The starting design is an 89-residue helical minibinder modelled against the C-terminal domain-containing protein of the chromosomal replication initiator DnaA family. All structures and outcomes here come from computation, and none is measured in an assay.

Target sequence: MLNPYDEQQRLDVMLSCCFKAVQAHFSHIAVRDIIAPPHDLFDAALARQVAIYIFHVEFGVPRRRIVKMQARQRTSISFAIAKIDERLGCPVFAKAYARMAAKAKDIFMQQLRKAAA

Starting binder sequence: MSRKEEGRKSKRAIIKLLEEAQKRVGEEMKKHGIKVEELEKPGFDNSESYKHLEPVIDEYGKKVKKHGLSKKFLMSIVKIHHRKAEEAQ

Predicted complex (target, then binder):
């Protein structure tokens, strides 16, 4: 049974992996701008939405928990999820998404193995 | 046991569970002729092929849930593992 401290640390690491994986695809954008996009930087806002979507769908984190973790940011979690759901109808985007999702999980597993050593 | 050592033990247990699930699902895939491409298709969890994997996925889903991980995450890691194994050949 996990204690609350270990659970929150794992969630923080998972989300970090999502941002890093998405940043690897949007490599022209600093990771800090993906985490907290400046006003009118639309690529950064999209990248953030993808990271949130991966965190929810691929890592299985409930929307309610993501809302709490992202309370400082002006982002509707439900809007982000709906937006990416819509974009996944495009085959080119879906292929890019699959690569980003796989990378996020790879980074997380690498971090897990390193921390387990 | 220290908090740091307890954390390492928990992470090792998670890794072992994930690796066991990957192996067990791979055995069922080989037994039933299930290809990694099927796992990657939308709606696979409603397929006849999924029914062969479901007992293993549910068993390990319960185990990883005790460690704060979801069945969705488990299945995702299994898919990636077998995709990588396919590409390594």
């Amino acid at each position: 049974m996990l204690n609350p401290y270990d659970e929150q640390q794992r969630l923080d690491v998972m989300l970090s992996c999502c941002f890093k994986a998405v940043q690897a695809h949007f490599s022209h954008i600093a990771v800090r701008d993906i985490i907290a996009p400046p006003h009118d930087l639309f690529d950064a806002a999209l990248a953030r939405q993808v990271a949130i979507y991966i965190f929810h769908v691929e890592f299985g984190v409930p929307r309610r928990r993501i809302v709490k973790m992202q309370a400082r940011q002006r982002t509707s979690i439900s809007f982000a999820i709906a937006k990416i759901d819509e974009r996944l109808g495009c085959p080119v985007f879906a292929k890019a998404y699959a690569r980003m999702a796989a990378k996020a999980k790879d980074i997380f597993m690498q971090q897990l193995r390193k921390a387990a050593a | 046991m220290s908090r740091k050592e307890e954390g390492r033990k928990s992470k090792r247990a998670i890794i072992k569970l994930l690796e066991e699930a990957q192996k067990r699902v791979g055995e069922e895939m080989k037994k039933h002729g299930i290809k990694v491409e099927e796992l990657e298709k939308p709606g696979f969890d409603n397929s006849e092929s999924y029914k062969h994997l479901e007992p293993v996925i549910d068993e390990y889903g319960k185990k990883v849930k005790k460690h704060g991980l979801s069945k969705k995450f488990l299945m995702s890691i299994v898919k990636i593992h077998h995709r990588k194994a396919e590409e390594a050949q």

The binder sits mainly on its first and fourth helices. In helix 1, K11, I14, I15 and L18 cover the target's C-terminal helix from M109 to A116, R8 and R12 hydrogen-bond to the target's terminal backbone, and E19 pairs with target R113. In helix 4, F73 lies against target F59 and F108, while S76, I77 and I80 surround target K105, and K84 forms a salt bridge with target D106.

In terms of predicted binding, K11A makes the binder far superior to the starting design. Alanine keeps the lysine's helix 1 contacts with target L112, A115 and A116, and a methyl group plausibly suits this nonpolar patch better than a long, charged chain. Binder E19 loses its salt bridge, but binder R3 gains one with target D6, and binder E6 and S10 reach target Y5 and P4, respectively. This variant becomes the current lead.

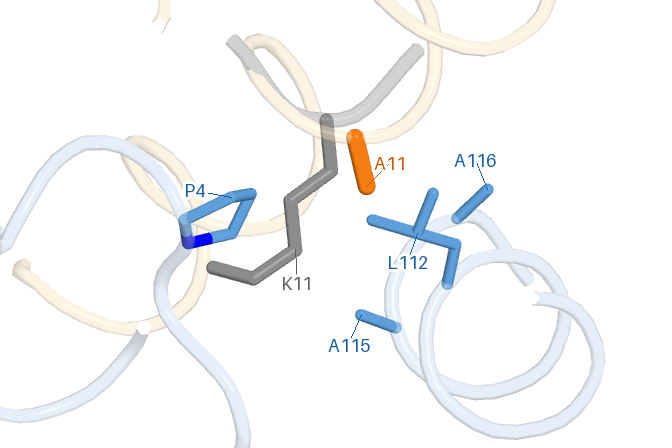
K11A beside target P4, L112, A115 and A116, with the old side chain in gray, the new one in orange and target residues in blue. Throughout, dashed lines are the polar contacts of just the one model drawn; the description keeps to bonds found in a majority of the models.

With A11F, the binder is expected to bind much less tightly than the current lead. The complex cannot be placed reliably, so there are no new contacts to read. A phenyl ring is probably too large for the space alanine occupies against target L112, A115 and A116.

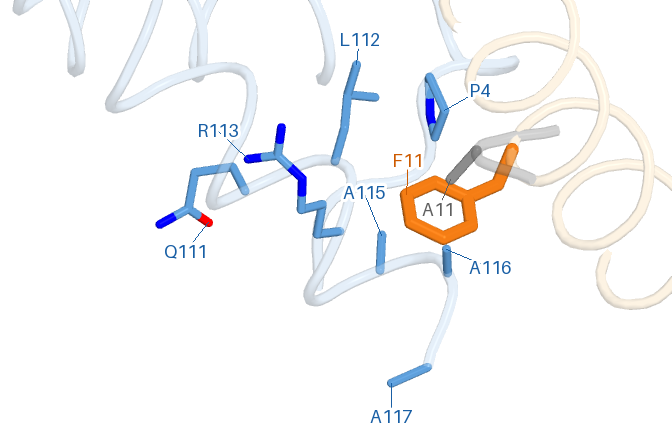
A11F laid onto the earlier design's pose, near target P4, L112, A115 and A116.

If the binder takes on R3D+F73R, its predicted engagement with the target is severely impaired. No dependable bound arrangement emerges. In the current lead, binder R3 pairs with target D6, which aspartate could repel, and binder F73 rests against target F59, K105 and F108, an unwelcoming site for a positive charge. Either change could be responsible.

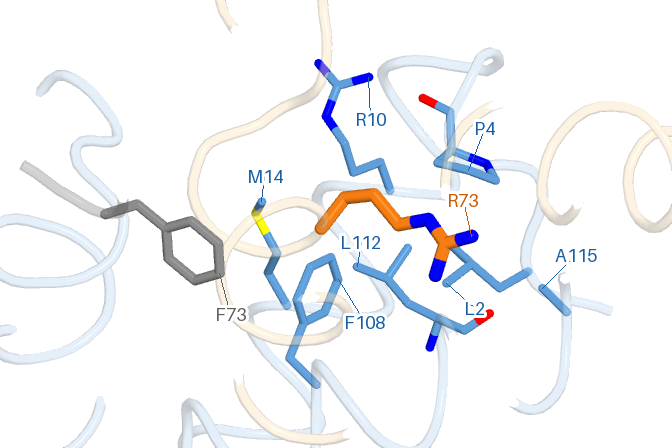
F73R laid onto the earlier design's pose, with target P4, R10, M14, F108 and L112.

Think of R8H as a downgrade to predicted binding. In the current lead, this helix 1 arginine leans on target A116. Histidine keeps that contact, reaches target A117 and hydrogen-bonds to the backbone of target A115 and A116, but binder A11 parts from target L112. The new bonds may come at the price of how well the helix sits.

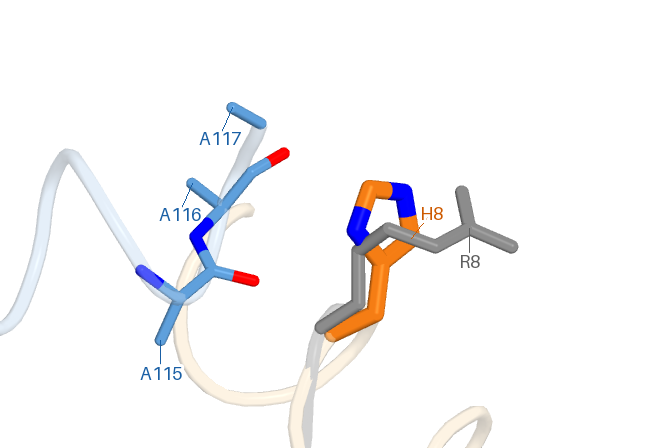
R8H beside target A115, A116 and A117.

For modelled binding, A11I leaves the binder far inferior to the current lead. Isoleucine still meets target L112, A115 and A116, and binder I14 gains target R10. However, binder R3, R8 and S10 lose their respective contacts with target D6, A116 and P4. The branched side chain seems to prop helix 1 away from its other partners.

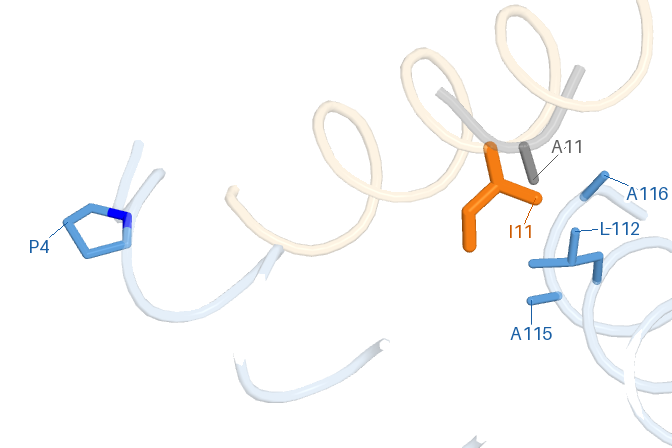
A11I among target P4, L112, A115 and A116.

With S76N, the binder is expected to bind less tightly. The helix 4 serine touches and hydrogen-bonds to target K105, whereas asparagine bonds to the backbone of target V57 and E58. Binder F73 also loses target K105, although binder G68 gains a backbone hydrogen bond to target R10. Giving up these lysine contacts is a plausible cost.

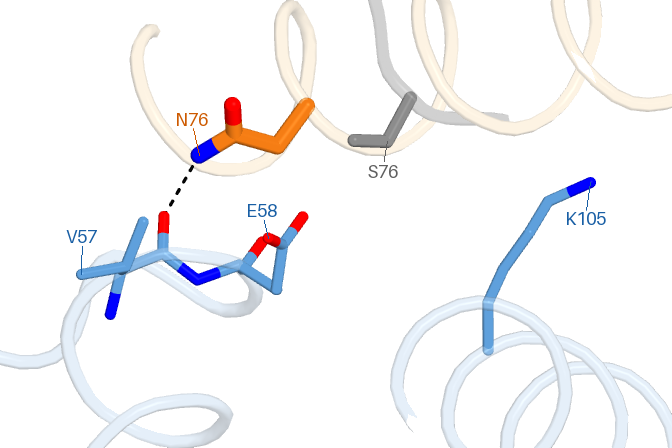
S76N with target V57, E58 and K105.

If the binder takes on I15Y, its engagement is predicted to be greatly impaired. Tyrosine keeps the isoleucine's contacts with target L112 and R113 and adds M109, while binder L69 reaches target M14. Earlier in helix 1, binder R3 trades its salt bridge for contact with target Y5, and binder E6 and R8 lose target Y5 and A116. The larger ring may be shifting the helix.

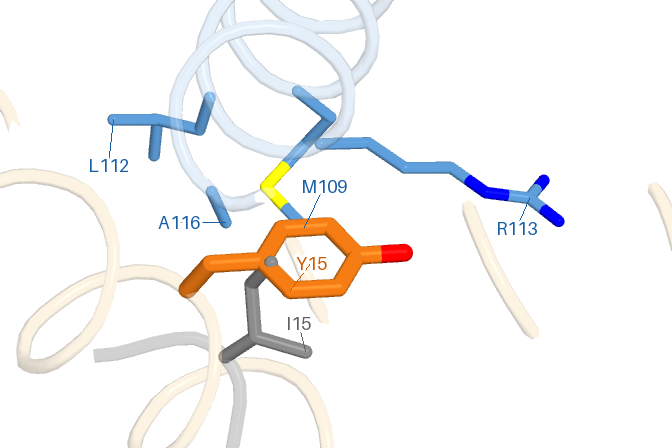
I15Y against target M109, L112, R113 and A116.

Think of G7A as a neutral change for computed binding. The helix 1 glycine only grazes target L2, N3 and P4, and alanine settles against target N3. There appears to be room for a methyl group beside this loop but little to gain from it, and the current lead keeps glycine.

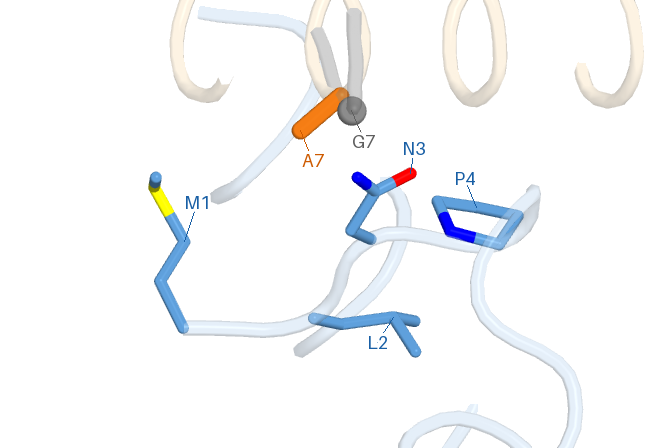
G7A near target M1, L2, N3 and P4.

In terms of predicted binding, G7N+H67W makes the binder far inferior to the current lead. Both original residues have only glancing contacts. The asparagine now meets target N3, and the helix 3 tryptophan bonds through its backbone to target R10. Binder R8 and S76 gain contacts too, but binder R3, E6 and F73 lose theirs with target D6, Y5 and K105. Added bulk near the target's N-terminal segment may be the trouble, though neither change is isolated.

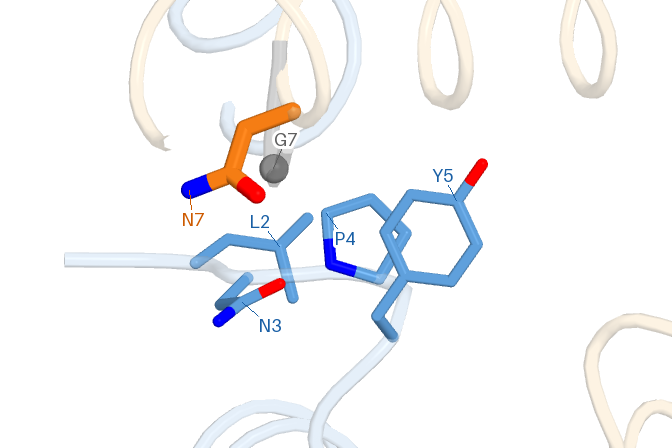
G7N near target L2, N3, P4 and Y5.

With N46S, the binder is expected to bind much less tightly. Binder N46 lies in a loop with no consistent target contact, and the variant yields no trustworthy model of the complex. Contacts do not explain this result, though an effect on the binder's own fold is possible.

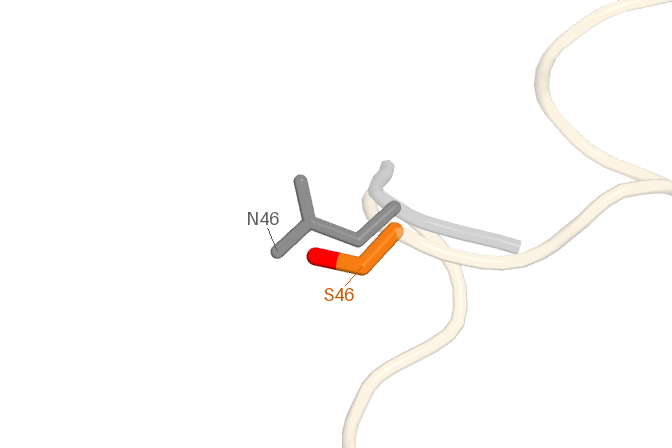
N46S laid onto the earlier design's pose, with no target residue close enough to draw.

If the binder takes on A11E, its modelled engagement is sharply impaired. Glutamate stays against target L112, A115 and A116 and forms a salt bridge with target R10, while binder K66, L69 and S70 pick up contacts. Yet binder R3, E6 and S10 let go of target D6, Y5 and P4. The new ion pair apparently cannot make up for a larger, charged residue at this nonpolar site.

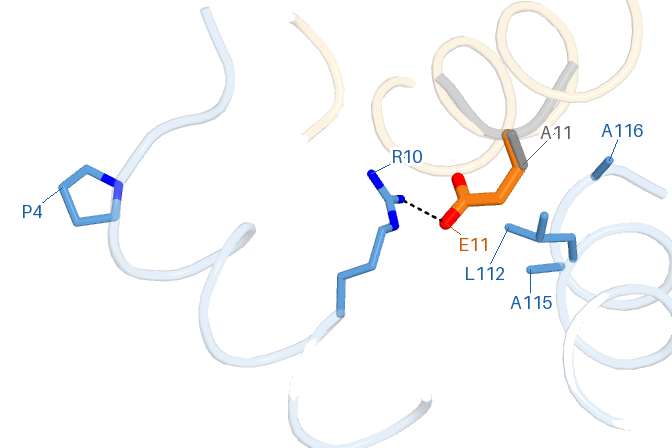
A11E with target P4, R10, L112, A115 and A116.

Think of L69F as an upgrade to predicted binding. From the loop before helix 4, leucine only brushes target R10, M14 and F108, while phenylalanine rests against these residues and target P4. The ring likely fills a space that leucine leaves open. Binder G68, K72 and S76 gain interactions with target R10, G60 and E58, respectively, although binder I14 loses target P4 and binder F73 and S76 sit less closely against target K105. The current lead is now K11A+L69F.

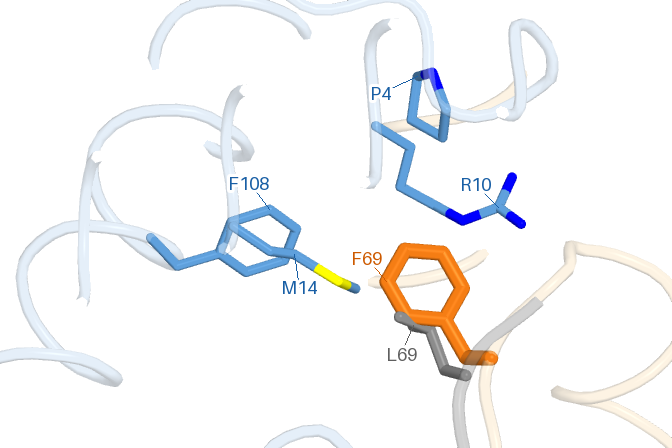
L69F among target P4, R10, M14 and F108.

For computed binding, R8L puts the binder on par with the current lead. Leucine lies against target A116 just as arginine does, suggesting that this contact does not need a positive charge. The change is not carried forward.

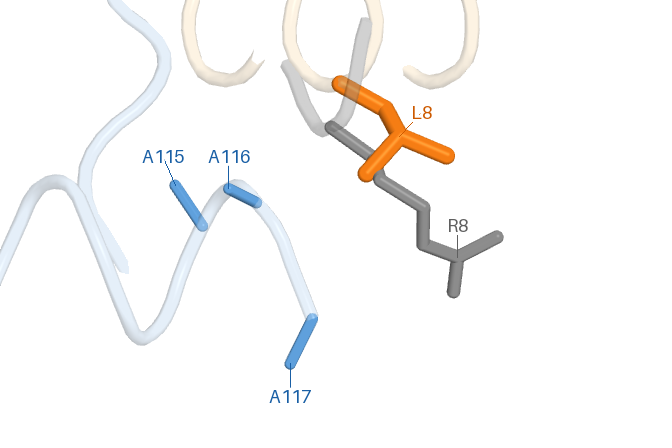
R8L beside target A115, A116 and A117.

With R12L+S76A, the binder is expected to bind far less tightly. Leucine in helix 1 still touches target A116 but lacks the arginine's hydrogen bond to its backbone. Alanine in helix 4 touches target K105 but cannot make the serine's hydrogen bonds to target E58 and K105. The lost polar contacts are a likely cause, with each change's share unknown.

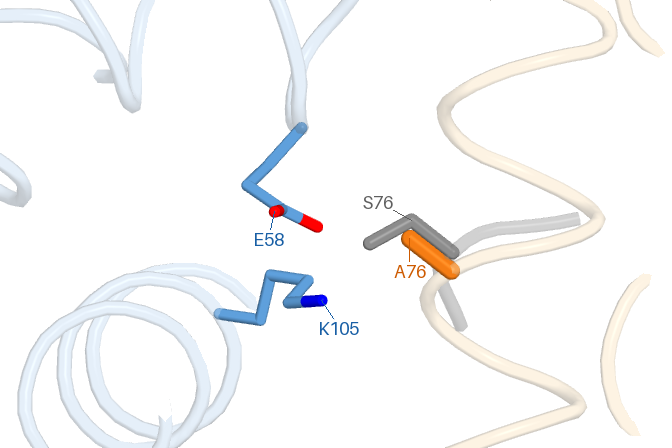
S76A with target E58 and K105.

If the binder takes on A11E, now alongside F69, its predicted engagement is again severely impaired. Glutamate retains the alanine's contacts with target P4, L112, A115 and A116, this time without a salt bridge. Binder R3 loses its pairing with target D6, and binder F69 loses target P4. The preference for a small residue here seems to hold in both backgrounds.

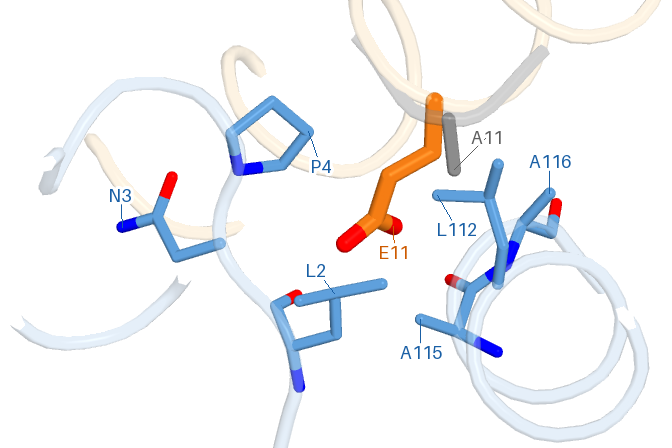
A11E near target N3, P4, L112, A115 and A116.

Think of G7W as a downgrade to modelled binding. Where glycine skims the target's N-terminal loop, tryptophan reaches to target L112 and A115. Binder R3 gains target Y5, but binder E6 and S10 both lose it, and S10 also loses target P4. Unlike the small methyl of alanine, the indole probably crowds that loop.

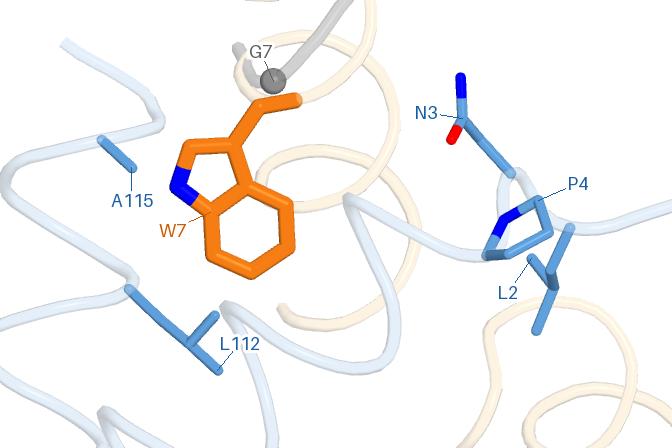
G7W with target L2, N3, P4, L112 and A115.

In terms of predicted binding, L18A+S70E makes the binder inferior to the current lead. Shortening the helix 1 leucine removes its hydrophobic contact with target M109. In the binder's loop, glutamate lies against target G60, replacing the serine's hydrogen bond to the backbone of target F59. Either loss could account for the decline.

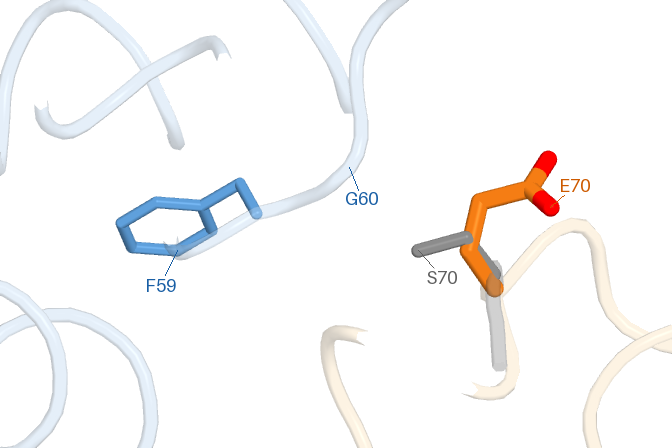
S70E beside target F59 and G60.

With E6R+S76D, the binder is expected to bind about as tightly as the current lead. Arginine keeps the glutamate's contact with target Y5. Aspartate replaces the serine's hydrogen bonds with a salt bridge to target K105, but sits near the like-charged target E58. Binder K72 does the reverse, pairing with target E58 while approaching target K105. Binder I14 gains target P4, and binder G68, F69 and S70 each shed an interaction. Gains and losses may roughly cancel, and neither change is kept.

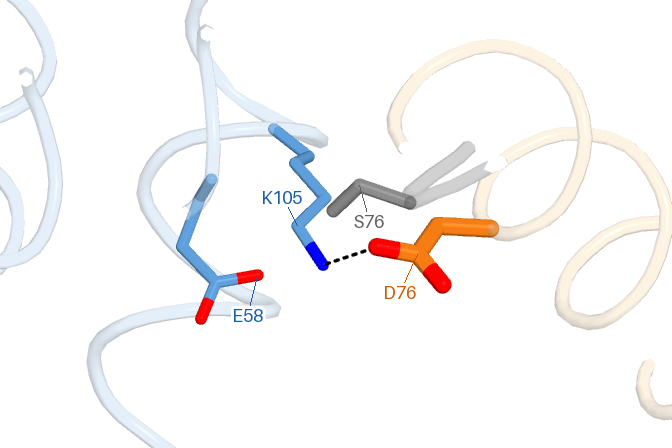
S76D with target E58 and K105.

If the binder takes on F69Y+I80F, its engagement is predicted to be enhanced. Tyrosine holds the phenylalanine's place against target R10, M14 and F108, though not P4. In helix 4, where isoleucine meets only target A102, phenylalanine also covers target K105 and D106. Binder K72 gains target V57 and binder S76 bonds to the backbone of target E58, while binder S70 loses its hydrogen bond. Broader coverage by helix 4 may help, but the two changes cannot be credited separately. Both enter the current lead.

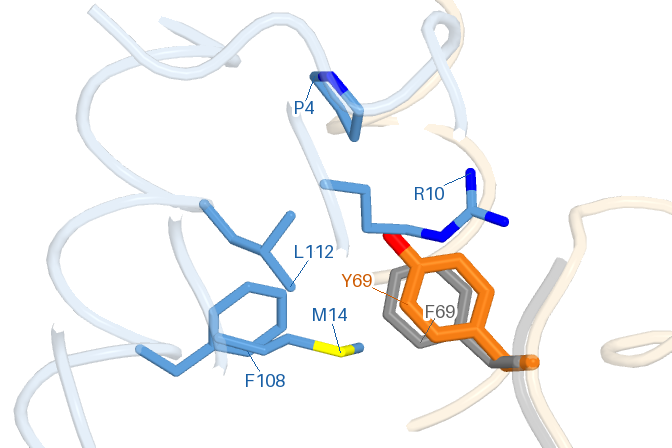
F69Y among target P4, R10, M14, F108 and L112.

The best design overall is K11A+L69Y+I80F relative to the start. It is predicted to bind far better than the starting design, and its interface is modelled with confidence.

Final binder sequence: MSRKEEGRKSARAIIKLLEEAQKRVGEEMKKHGIKVEELEKPGFDNSESYKHLEPVIDEYGKKVKKHGYSKKFLMSIVKFHHRKAEEAQ

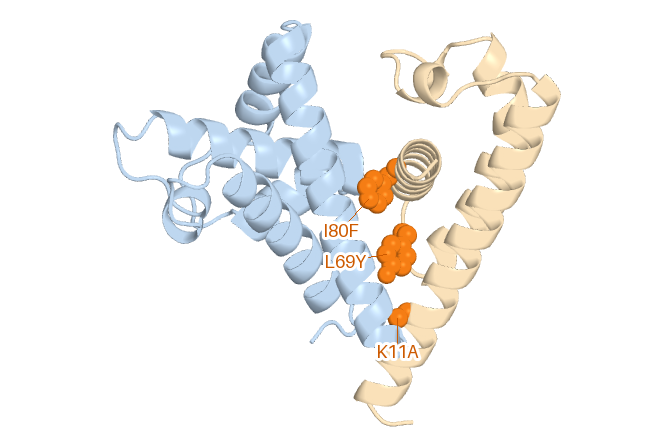
The whole final complex, with the target in pale blue, the binder in pale orange and side chains that differ from the start as orange spheres.

The predictions favor a binder whose first helix lies close to both the target's C-terminal helix and its N-terminal loop. The clearest preference is for alanine at binder position 11, facing target L112, A115 and A116, where lysine, glutamate, isoleucine and phenylalanine all fare much worse. Around it, the best model has aliphatic binder residues at 14, 15 and 18 over target L112, R113 and M109, with binder R12 bonded to the backbone of target A116. Binder R3, E6 and S10 hold the target's loop, and the salt bridge from R3 to target D6 disappears in several of the poorest variants.

On the other side of the interface, the predictions favor an aromatic ring at binder position 69 against target R10, M14 and F108, and a small polar residue at 76 that can bond to target K105. The best model also places binder F73 against target F59 and F108, binder I77 against target K105 and M109, and binder F80 and K84 beside target D106, although no variant isolates these roles.

Alanine at binder position 7 and leucine at 8 are tolerated. The predictions argue against tryptophan at 7, histidine at 8, tyrosine at 15, asparagine at 76 and, for reasons the contacts do not show, serine at 46. Above all, they disfavor extra bulk on the contact face of helix 1 that gains a local interaction while loosening the modelled hold on the target's N-terminal loop.